Designing an antibody against a Veg family protein

The target was a small Veg family protein from Lactobacillaceae. Its site combined the N-terminus and first helix with a strand and loop at the C-terminus.

Target sequence: MMLTIDSIKELLKEHVGDRLKIIAQAGRKRKIEHFGVLKEVYPAVFIVDLDKESDSFERISYSYRDVLTKDIELIFSE

Starting antibody Fv: VH: QVQLVQSGSELKKPGASVKVSCKASGYTFTDRDMNWVRQAPGQGLEWMGWIHTYTGITTYAQGFTGRFVFSLDTSVSTAYLQISSLKAEDTAVYYCARDKTPAVPVIRSHTGMDVWGQGTTVTVSS VL: DIQMTQSPSTLSASVGDRVTITCRASQSISKYLAWYQQKPGKAPKLLIYKASNLQSGVPSRFSGSGSGTEFTLTISSLQPDDFATYYCQQYLNSPFTFGQGTKLEIK

Here is the predicted structure of the unmutated complex.
Amino acid sequence: MMLTIDSIKELLKEHVGDRLKIIAQAGRKRKIEHFGVLKEVYPAVFIVDLDKESDSFERISYSYRDVLTKDIELIFSE
Amino acid sequence: QVQLVQSGSELKKPGASVKVSCKASGYTFTDRDMNWVRQAPGQGLEWMGWIHTYTGITTYAQGFTGRFVFSLDTSVSTAYLQISSLKAEDTAVYYCARDKTPAVPVIRSHTGMDVWGQGTTVTVSS
Amino acid sequence: DIQMTQSPSTLSASVGDRVTITCRASQSISKYLAWYQQKPGKAPKLLIYKASNLQSGVPSRFSGSGSGTEFTLTISSLQPDDFATYYCQQYLNSPFTFGQGTKLEIK
Repeated sequence: MMLTIDSIKELLKEHVGDRLKIIAQAGRKRKIEHFGVLKEVYPAVFIVDLDKESDSFERISYSYRDVLTKDIELIFSE
Repeated sequence: QVQLVQSGSELKKPGASVKVSCKASGYTFTDRDMNWVRQAPGQGLEWMGWIHTYTGITTYAQGFTGRFVFSLDTSVSTAYLQISSLKAEDTAVYYCARDKTPAVPVIRSHTGMDVWGQGTTVTVSS
Repeated sequence: DIQMTQSPSTLSASVGDRVTITCRASQSISKYLAWYQQKPGKAPKLLIYKASNLQSGVPSRFSGSGSGTEFTLTISSLQPDDFATYYCQQYLNSPFTFGQGTKLEIK
């Protein structure tokens, strides 16, 4: 599938409410894994509640450009 | 319009090899992952694994990590299953089946199999 | 690996009956479940995806429900064309395992 903002957004709409793993570039050739729930898909960003220690979460926005540039990878099913 | 057409039935002896083809039409081949599913006579469905049609990355179920190889020829929109060192227990119908979810390099997402090939019967007998 | 267990293994029913087939997962699969119909000598056909979404071209008498570990496929009024074997499949984590199947037979 062609990787565009619209194709990313349409695919993510199918996953609102789903758990995911986010693999993010951390610089220095490191990758960090985050786990959370995809909460909302907006025109310019999408919102994830990232798991924290002891049953809390941190609400984070990501841009679709972060996915386009491969700065983050999203895993719903593997 | 969307169609997966598999190669014809094969009769083989133990120790031989077989290569099953699965030709896609009616969609862009590299937009959807391809699964392989086995069904032994009188038995249920068994997921063998999948191949990412854009990157060529494969995932095999544990029982299929040896003699079974998935491959692609994107120039002719075709996926292949090769089985080497055939055994009698390899006798089955083999299906290719397209993942419903669009394949995207940095988003791993799957949704069942919406289009199936007609199946290829491989019979292994001495 | 996630095991999928269907019940019953065989179900006898008459045209017009309401039929329910159950699928249980050994661990939570959220809503990552599909249902397939297979007739003898034919490839399986997708009926339901994401536990409850009806695939295009599938009659509305088919419906799916459930989340987590328990799922059902319901046929609201059985038709002659519905006598087949039904499979569930989880697709949350590889291997994307199938249930063992439920054969729906004419009474």

Every structure and effect on binding here was predicted by computer, and none was measured. HC and LC mark the antibody's heavy and light chains, each numbered sequentially, and residues without a chain label belong to the target.

At the start, CDR-H3 paired its backbone with L74, F76 and S77, while HC I107 lay against I8, L11, V67, L74 and F76. The light chain reached E14, H15, D18 and the tail. Each design was built from the best design so far and compared with it.

1. HC S109K/LC L92W/LC F96S ranked far worse than the start. HC S109 in CDR-H3 had hydrogen-bonded to H15, while in CDR-L3, LC L92 had bonded through its backbone to S77 and E78, and LC F96 had touched E78. The variant could not be placed reliably, so the cause stayed open.

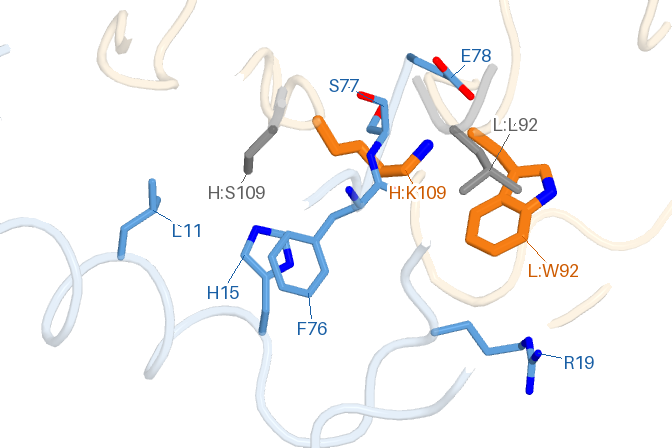
HC S109K and LC L92W overlaid on the earlier pose near H15, S77 and E78, with old side chains gray, new ones orange and target residues blue. In every panel, a dashed line is a polar contact in that particular model; the discussion ignores those that don't recur across predictions.

2. HC V104I/LC N93S was computed to be favorable, and both mutations were kept. In CDR-H3, the valine had touched M1 and L3, whereas isoleucine reached M1, S7 and L11. Its extra carbon plausibly suited the helix's hydrophobic face. LC position 93 only grazed E78, before and after.

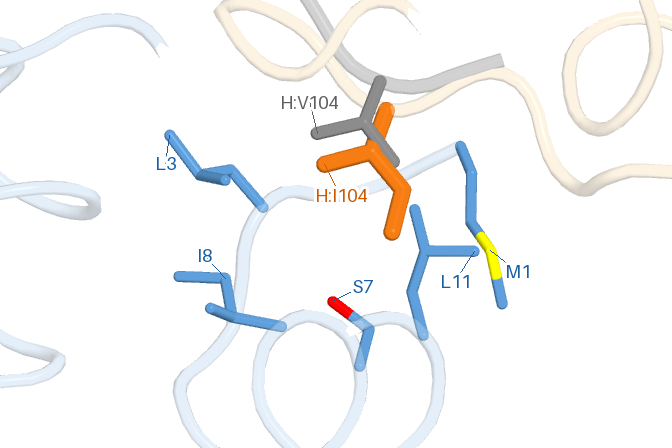
HC V104I beside M1, L3, S7 and L11.

3. HC K100R/LC Y32W/LC Y91L was predicted to stabilize the complex and became the best design so far. In CDR-H3, arginine formed a salt bridge with E14, where lysine had found no steady partner. In CDR-L1, tryptophan gave up tyrosine's hydrogen bond to the F76 backbone but spread over H15 and D18 as well as F76 and S77. Either gain could have helped. LC L91 retained the backbone bond to S77.

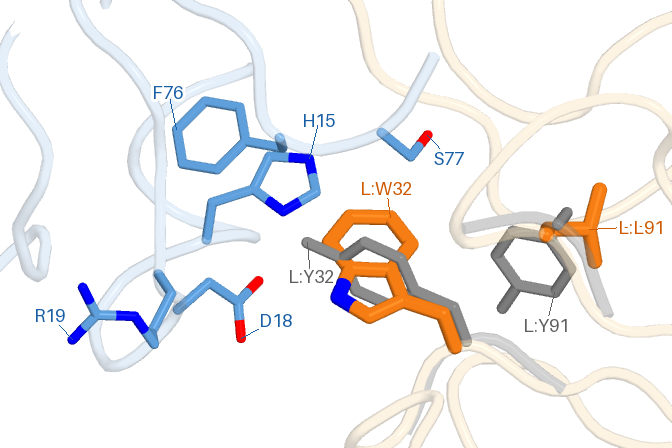
LC Y32W and LC Y91L with H15, D18, F76 and S77.

4. With LC W32Y/LC Q55E/LC L91G, predicted affinity was lower, and the design was dropped. Tyrosine hydrogen-bonded to H15 and D18 but no longer covered S77, hinting that the broader ring mattered more than added polar bonds. However, glycine also removed a side chain at LC position 91, although its backbone still held S77. LC position 55 remained outside the interface.

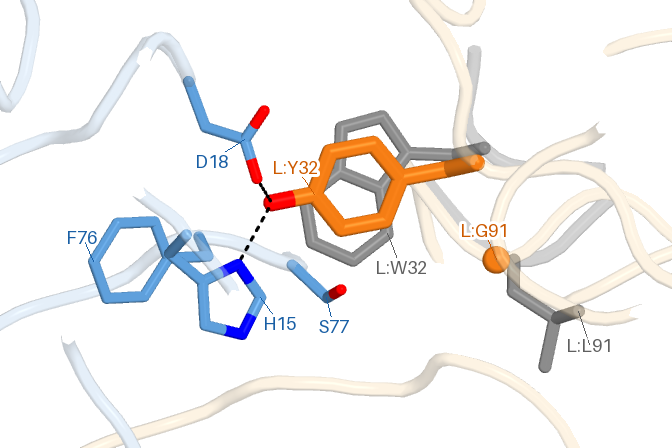
LC W32Y and LC L91G with H15, D18, F76 and S77.

5. HC T30I/LC L91I/LC S94L ranked worse and was set aside. In CDR-H1, isoleucine lost the backbone bond that HC T30 had made to M1. LC I91 still bonded to S77, and LC L94 rested against E78, which serine had only brushed. A hydrocarbon side chain probably gained little from that acidic terminus.

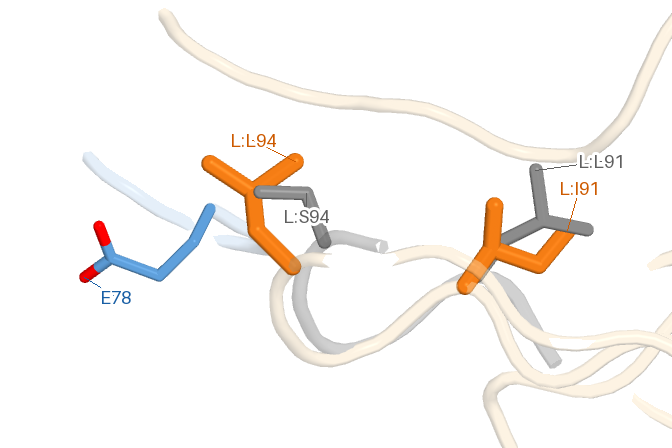
LC S94L and LC L91I near E78.

6. HC T101I/HC I104F left predicted affinity about the same and was not adopted. HC I101 leaned on L11, which threonine had scarcely reached, while phenylalanine kept M1 and L11 and exchanged S7 for L3. Backbone bonds from HC T30 and HC A103 to M1 disappeared. The patch seemed to tolerate a larger hydrophobic residue.

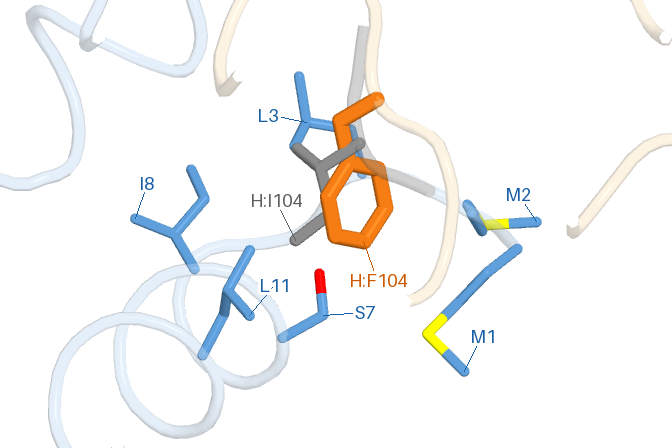
HC I104F beside M1, L3, S7 and L11.

7. HC I57A/HC V106G/LC K50H ranked better, and all three mutations were carried forward. Glycine shed valine's contacts with L3, K70 and E73 but preserved the backbone pairing with L74. It may have let CDR-H3 settle differently, since HC I104 gained I8 as several contacts with M1 vanished. In CDR-L2, histidine replaced a salt bridge to D18 with a hydrogen bond. HC position 57 had no lasting target contact either way.

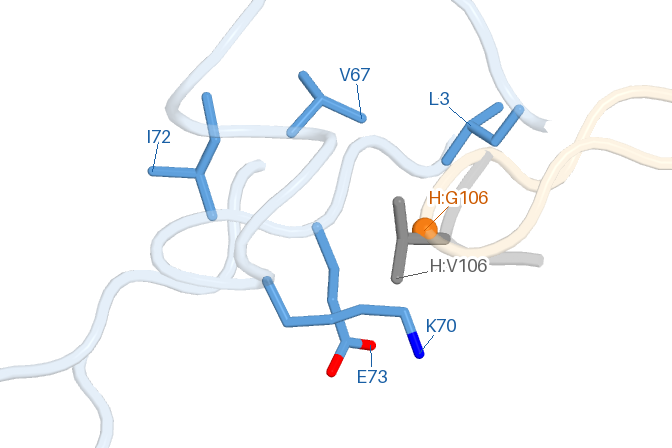
HC V106G near L3, K70 and E73.

8. HC R100M/HC I104T/LC L91V was predicted to destabilize the complex greatly and was discarded. Uncharged methionine lost the E14 salt bridge. The smaller, more polar threonine retained I8 and L11 but let go of L3 and S7. Both were plausible costs, as was the lost bond between LC H50 and D18. LC V91 still held S77.

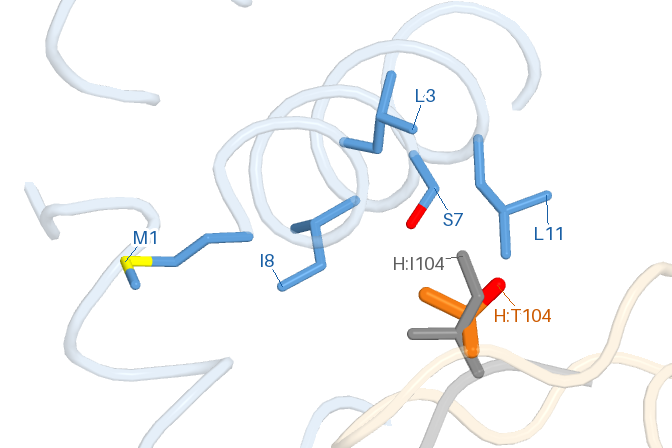
HC I104T beside L3, S7, I8 and L11.

9. HC H110Q/LC W32T/LC L92H was computed to be unfavorable and went no further. Threonine only skimmed S77, where tryptophan had covered H15, D18, F76 and S77. That lost surface was the likeliest explanation, because HC Q110 and LC H92 maintained their backbone bonds to S77 and E78, respectively.

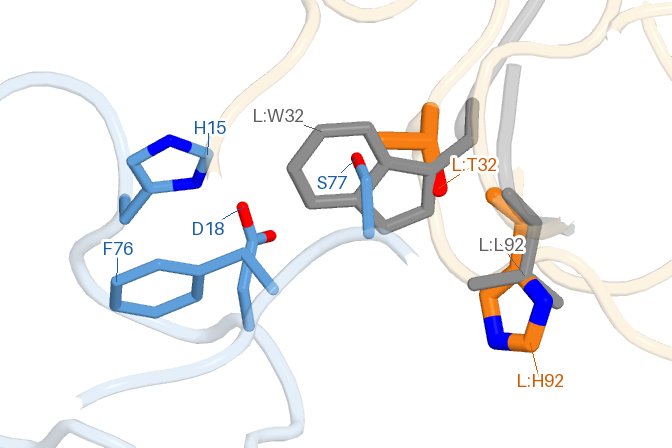
LC W32T and LC L92H with H15, D18, F76 and S77.

10. Predicted affinity was much lower for HC I104R/LC S93G/LC S94L, which was rejected. No trustworthy arrangement of the complex emerged. Both serines had been marginal at E78, but HC I104 had nestled among L3, S7, I8 and L11, so placing a charge in that mostly nonpolar patch was the leading suspect.

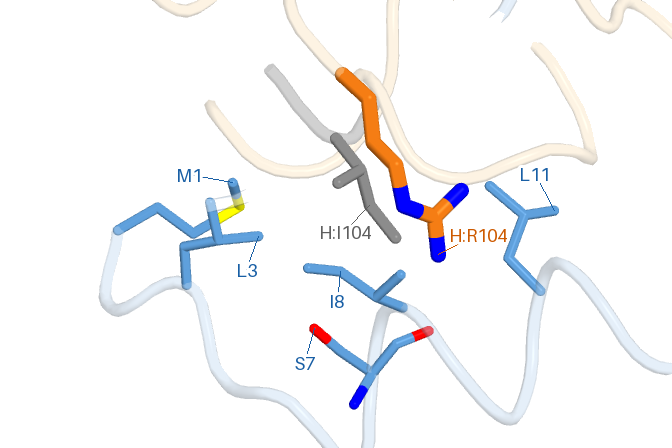
HC I104R superimposed on the earlier pose near L3, S7, I8 and L11.

11. HC G106T/HC S109K/LC L92I ranked far worse and was not kept. Threonine added contacts with K70 and E73 and a hydrogen bond to the V67 backbone. Lysine retained serine's hold on H15 and F76, adding L11 and a salt bridge to E14. LC I92 still bonded to E78. These contacts did not explain the loss, although crowding was possible.

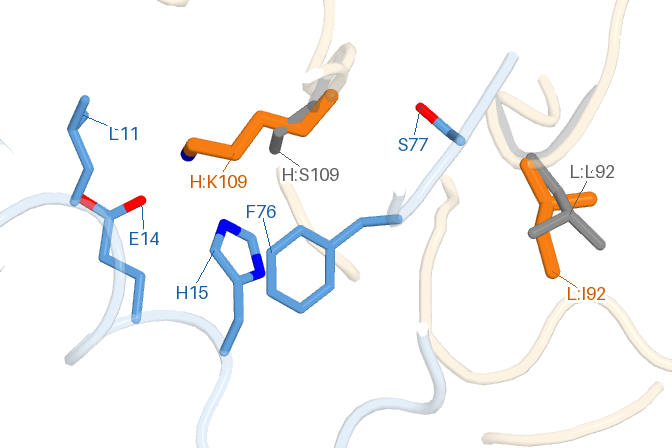
HC S109K and LC L92I with L11, E14, H15 and F76.

12. HC I104N/HC G106I/HC R108F was computed to be strongly unfavorable and was abandoned. The prediction settled on no dependable binding mode. Asparagine brought a polar amide to the hydrophobic patch, isoleucine added bulk where glycine had paired with L74, and phenylalanine replaced the arginine that had lain along I75 and bonded to the L74, F76 and S77 backbone. Any could have been responsible.

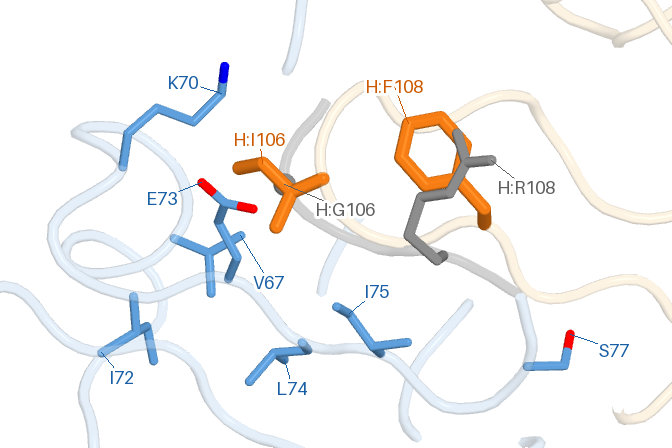
HC G106I and HC R108F overlaid on the earlier pose near L74, I75 and S77.

13. HC I104V/LC H50K/LC S94T ranked about level, leaving the best design so far in place. Valine kept I8 and L11 but lost L3 and S7. Lysine restored the D18 salt bridge and bonded to H15 and the E14 backbone, while threonine made firmer contact with E78. Gains may have offset losses. Valine touched the same residues as threonine had in design 8, suggesting that nonpolar character mattered at HC position 104.

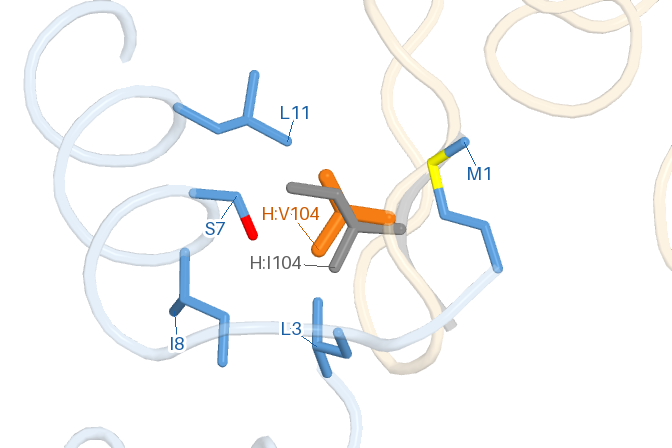
HC I104V beside L3, S7, I8 and L11.

14. For HC I107M/LC L92D/LC S94G, predicted affinity was far lower, and the mutations were dropped. The antibody's placement became uncertain. Flexible methionine may have fitted poorly where isoleucine had bridged I8, L11, V67, L74 and F76. Alternatively, aspartate may have been repelled by E78, whose backbone LC L92 had held. LC S94 had hardly contacted the target.

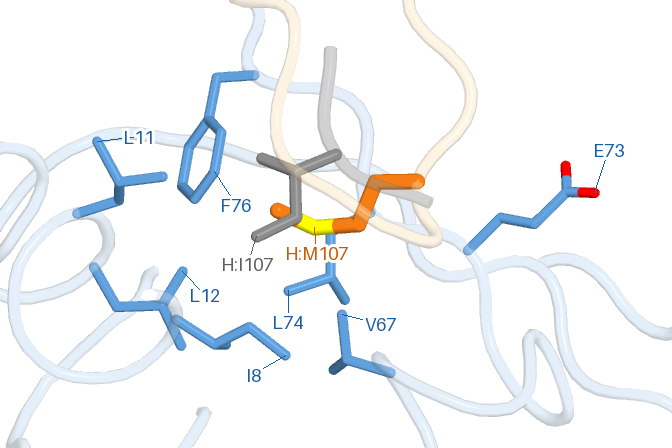
HC I107M among I8, L11, V67, L74 and F76.

15. HC I104K/HC S109R/LC L92Y was predicted to destabilize the complex severely and was discarded. Lysine left the hydrophobic patch and touched only M1. HC R109 kept H15 and F76 and formed a salt bridge with E14, but HC R100 lost its own. Tyrosine traded the E78 backbone bond for contacts with D18 and R19, and HC R108 released S77. The new contacts apparently could not replace the old ones.

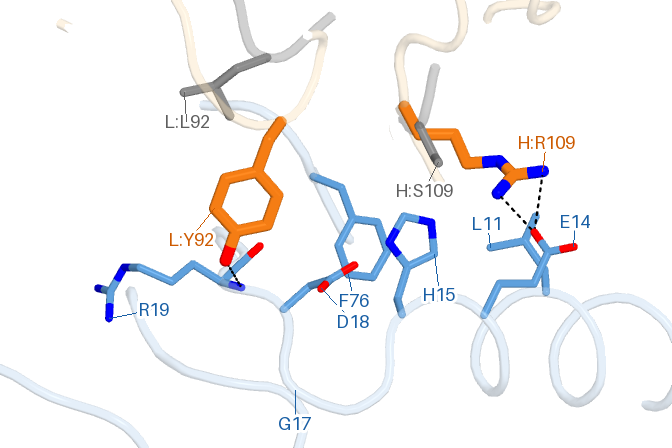
HC S109R and LC L92Y with E14, H15, D18, R19 and F76.

16. LC L91N/LC S94N was computed to be roughly neutral and was not retained. LC N91 preserved the bond to S77, as expected for an interaction made by the backbone. LC N94 gained a backbone bond to E78, which serine had only grazed, without evident benefit.

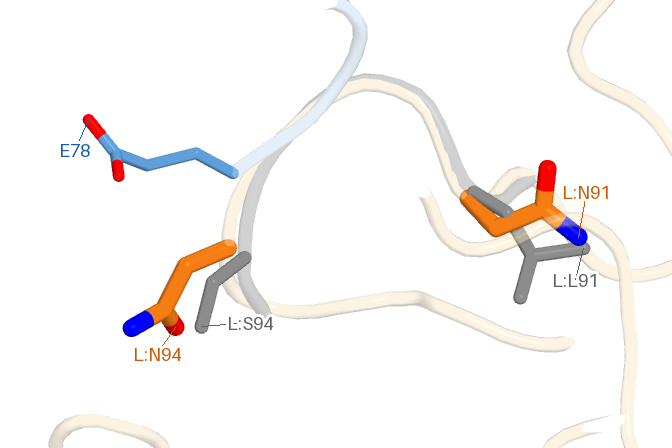
LC L91N and LC S94N near E78.

The overall best was design 7, which ranked far better than the start and had a confidently predicted interface. It carried HC I57A/K100R/V104I/V106G and LC Y32W/K50H/Y91L/N93S.

Final antibody Fv: VH: QVQLVQSGSELKKPGASVKVSCKASGYTFTDRDMNWVRQAPGQGLEWMGWIHTYTGATTYAQGFTGRFVFSLDTSVSTAYLQISSLKAEDTAVYYCARDRTPAIPGIRSHTGMDVWGQGTTVTVSS VL: DIQMTQSPSTLSASVGDRVTITCRASQSISKWLAWYQQKPGKAPKLLIYHASNLQSGVPSRFSGSGSGTEFTLTISSLQPDDFATYYCQQLLSSPFTFGQGTKLEIK

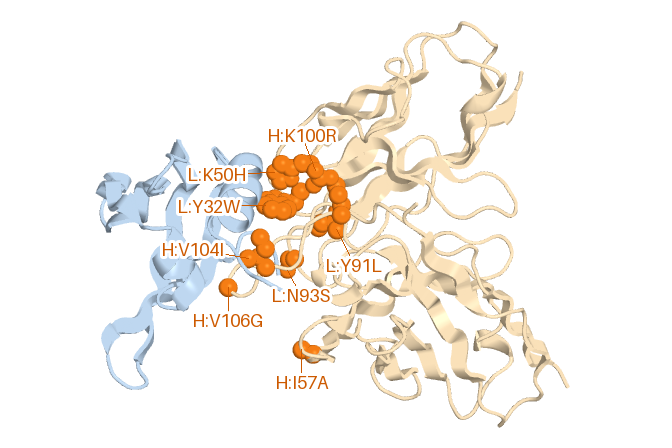
The final complex, with the target pale blue, the antibody pale orange and side chains that differ from the start as orange spheres.

Because mutations always came in groups, the preferences of single positions remained inferences. The predictions favored a CDR-H3 that paired its backbone with L74, F76 and S77 and presented hydrophobic side chains to I8 and L11. That meant isoleucine at HC 107 and a nonpolar residue at HC 104, where isoleucine, valine and phenylalanine all appeared workable. They also favored glycine at HC 106, arginine at HC 100 for E14, and a small serine at HC 109 for H15. On the light chain, they favored a broad tryptophan at LC 32, a hydrogen-bond donor at LC 50 for D18, and backbone bonds from LC 91 and LC 92 to S77 and E78.

The predictions argued against polar or charged residues at HC 104 and against shrinking LC W32. Long basic residues at HC 109 and replacements of LC L92 also fared poorly, though the former never appeared without the latter. Extra contacts with M1 or E78 brought no dependable predicted gain.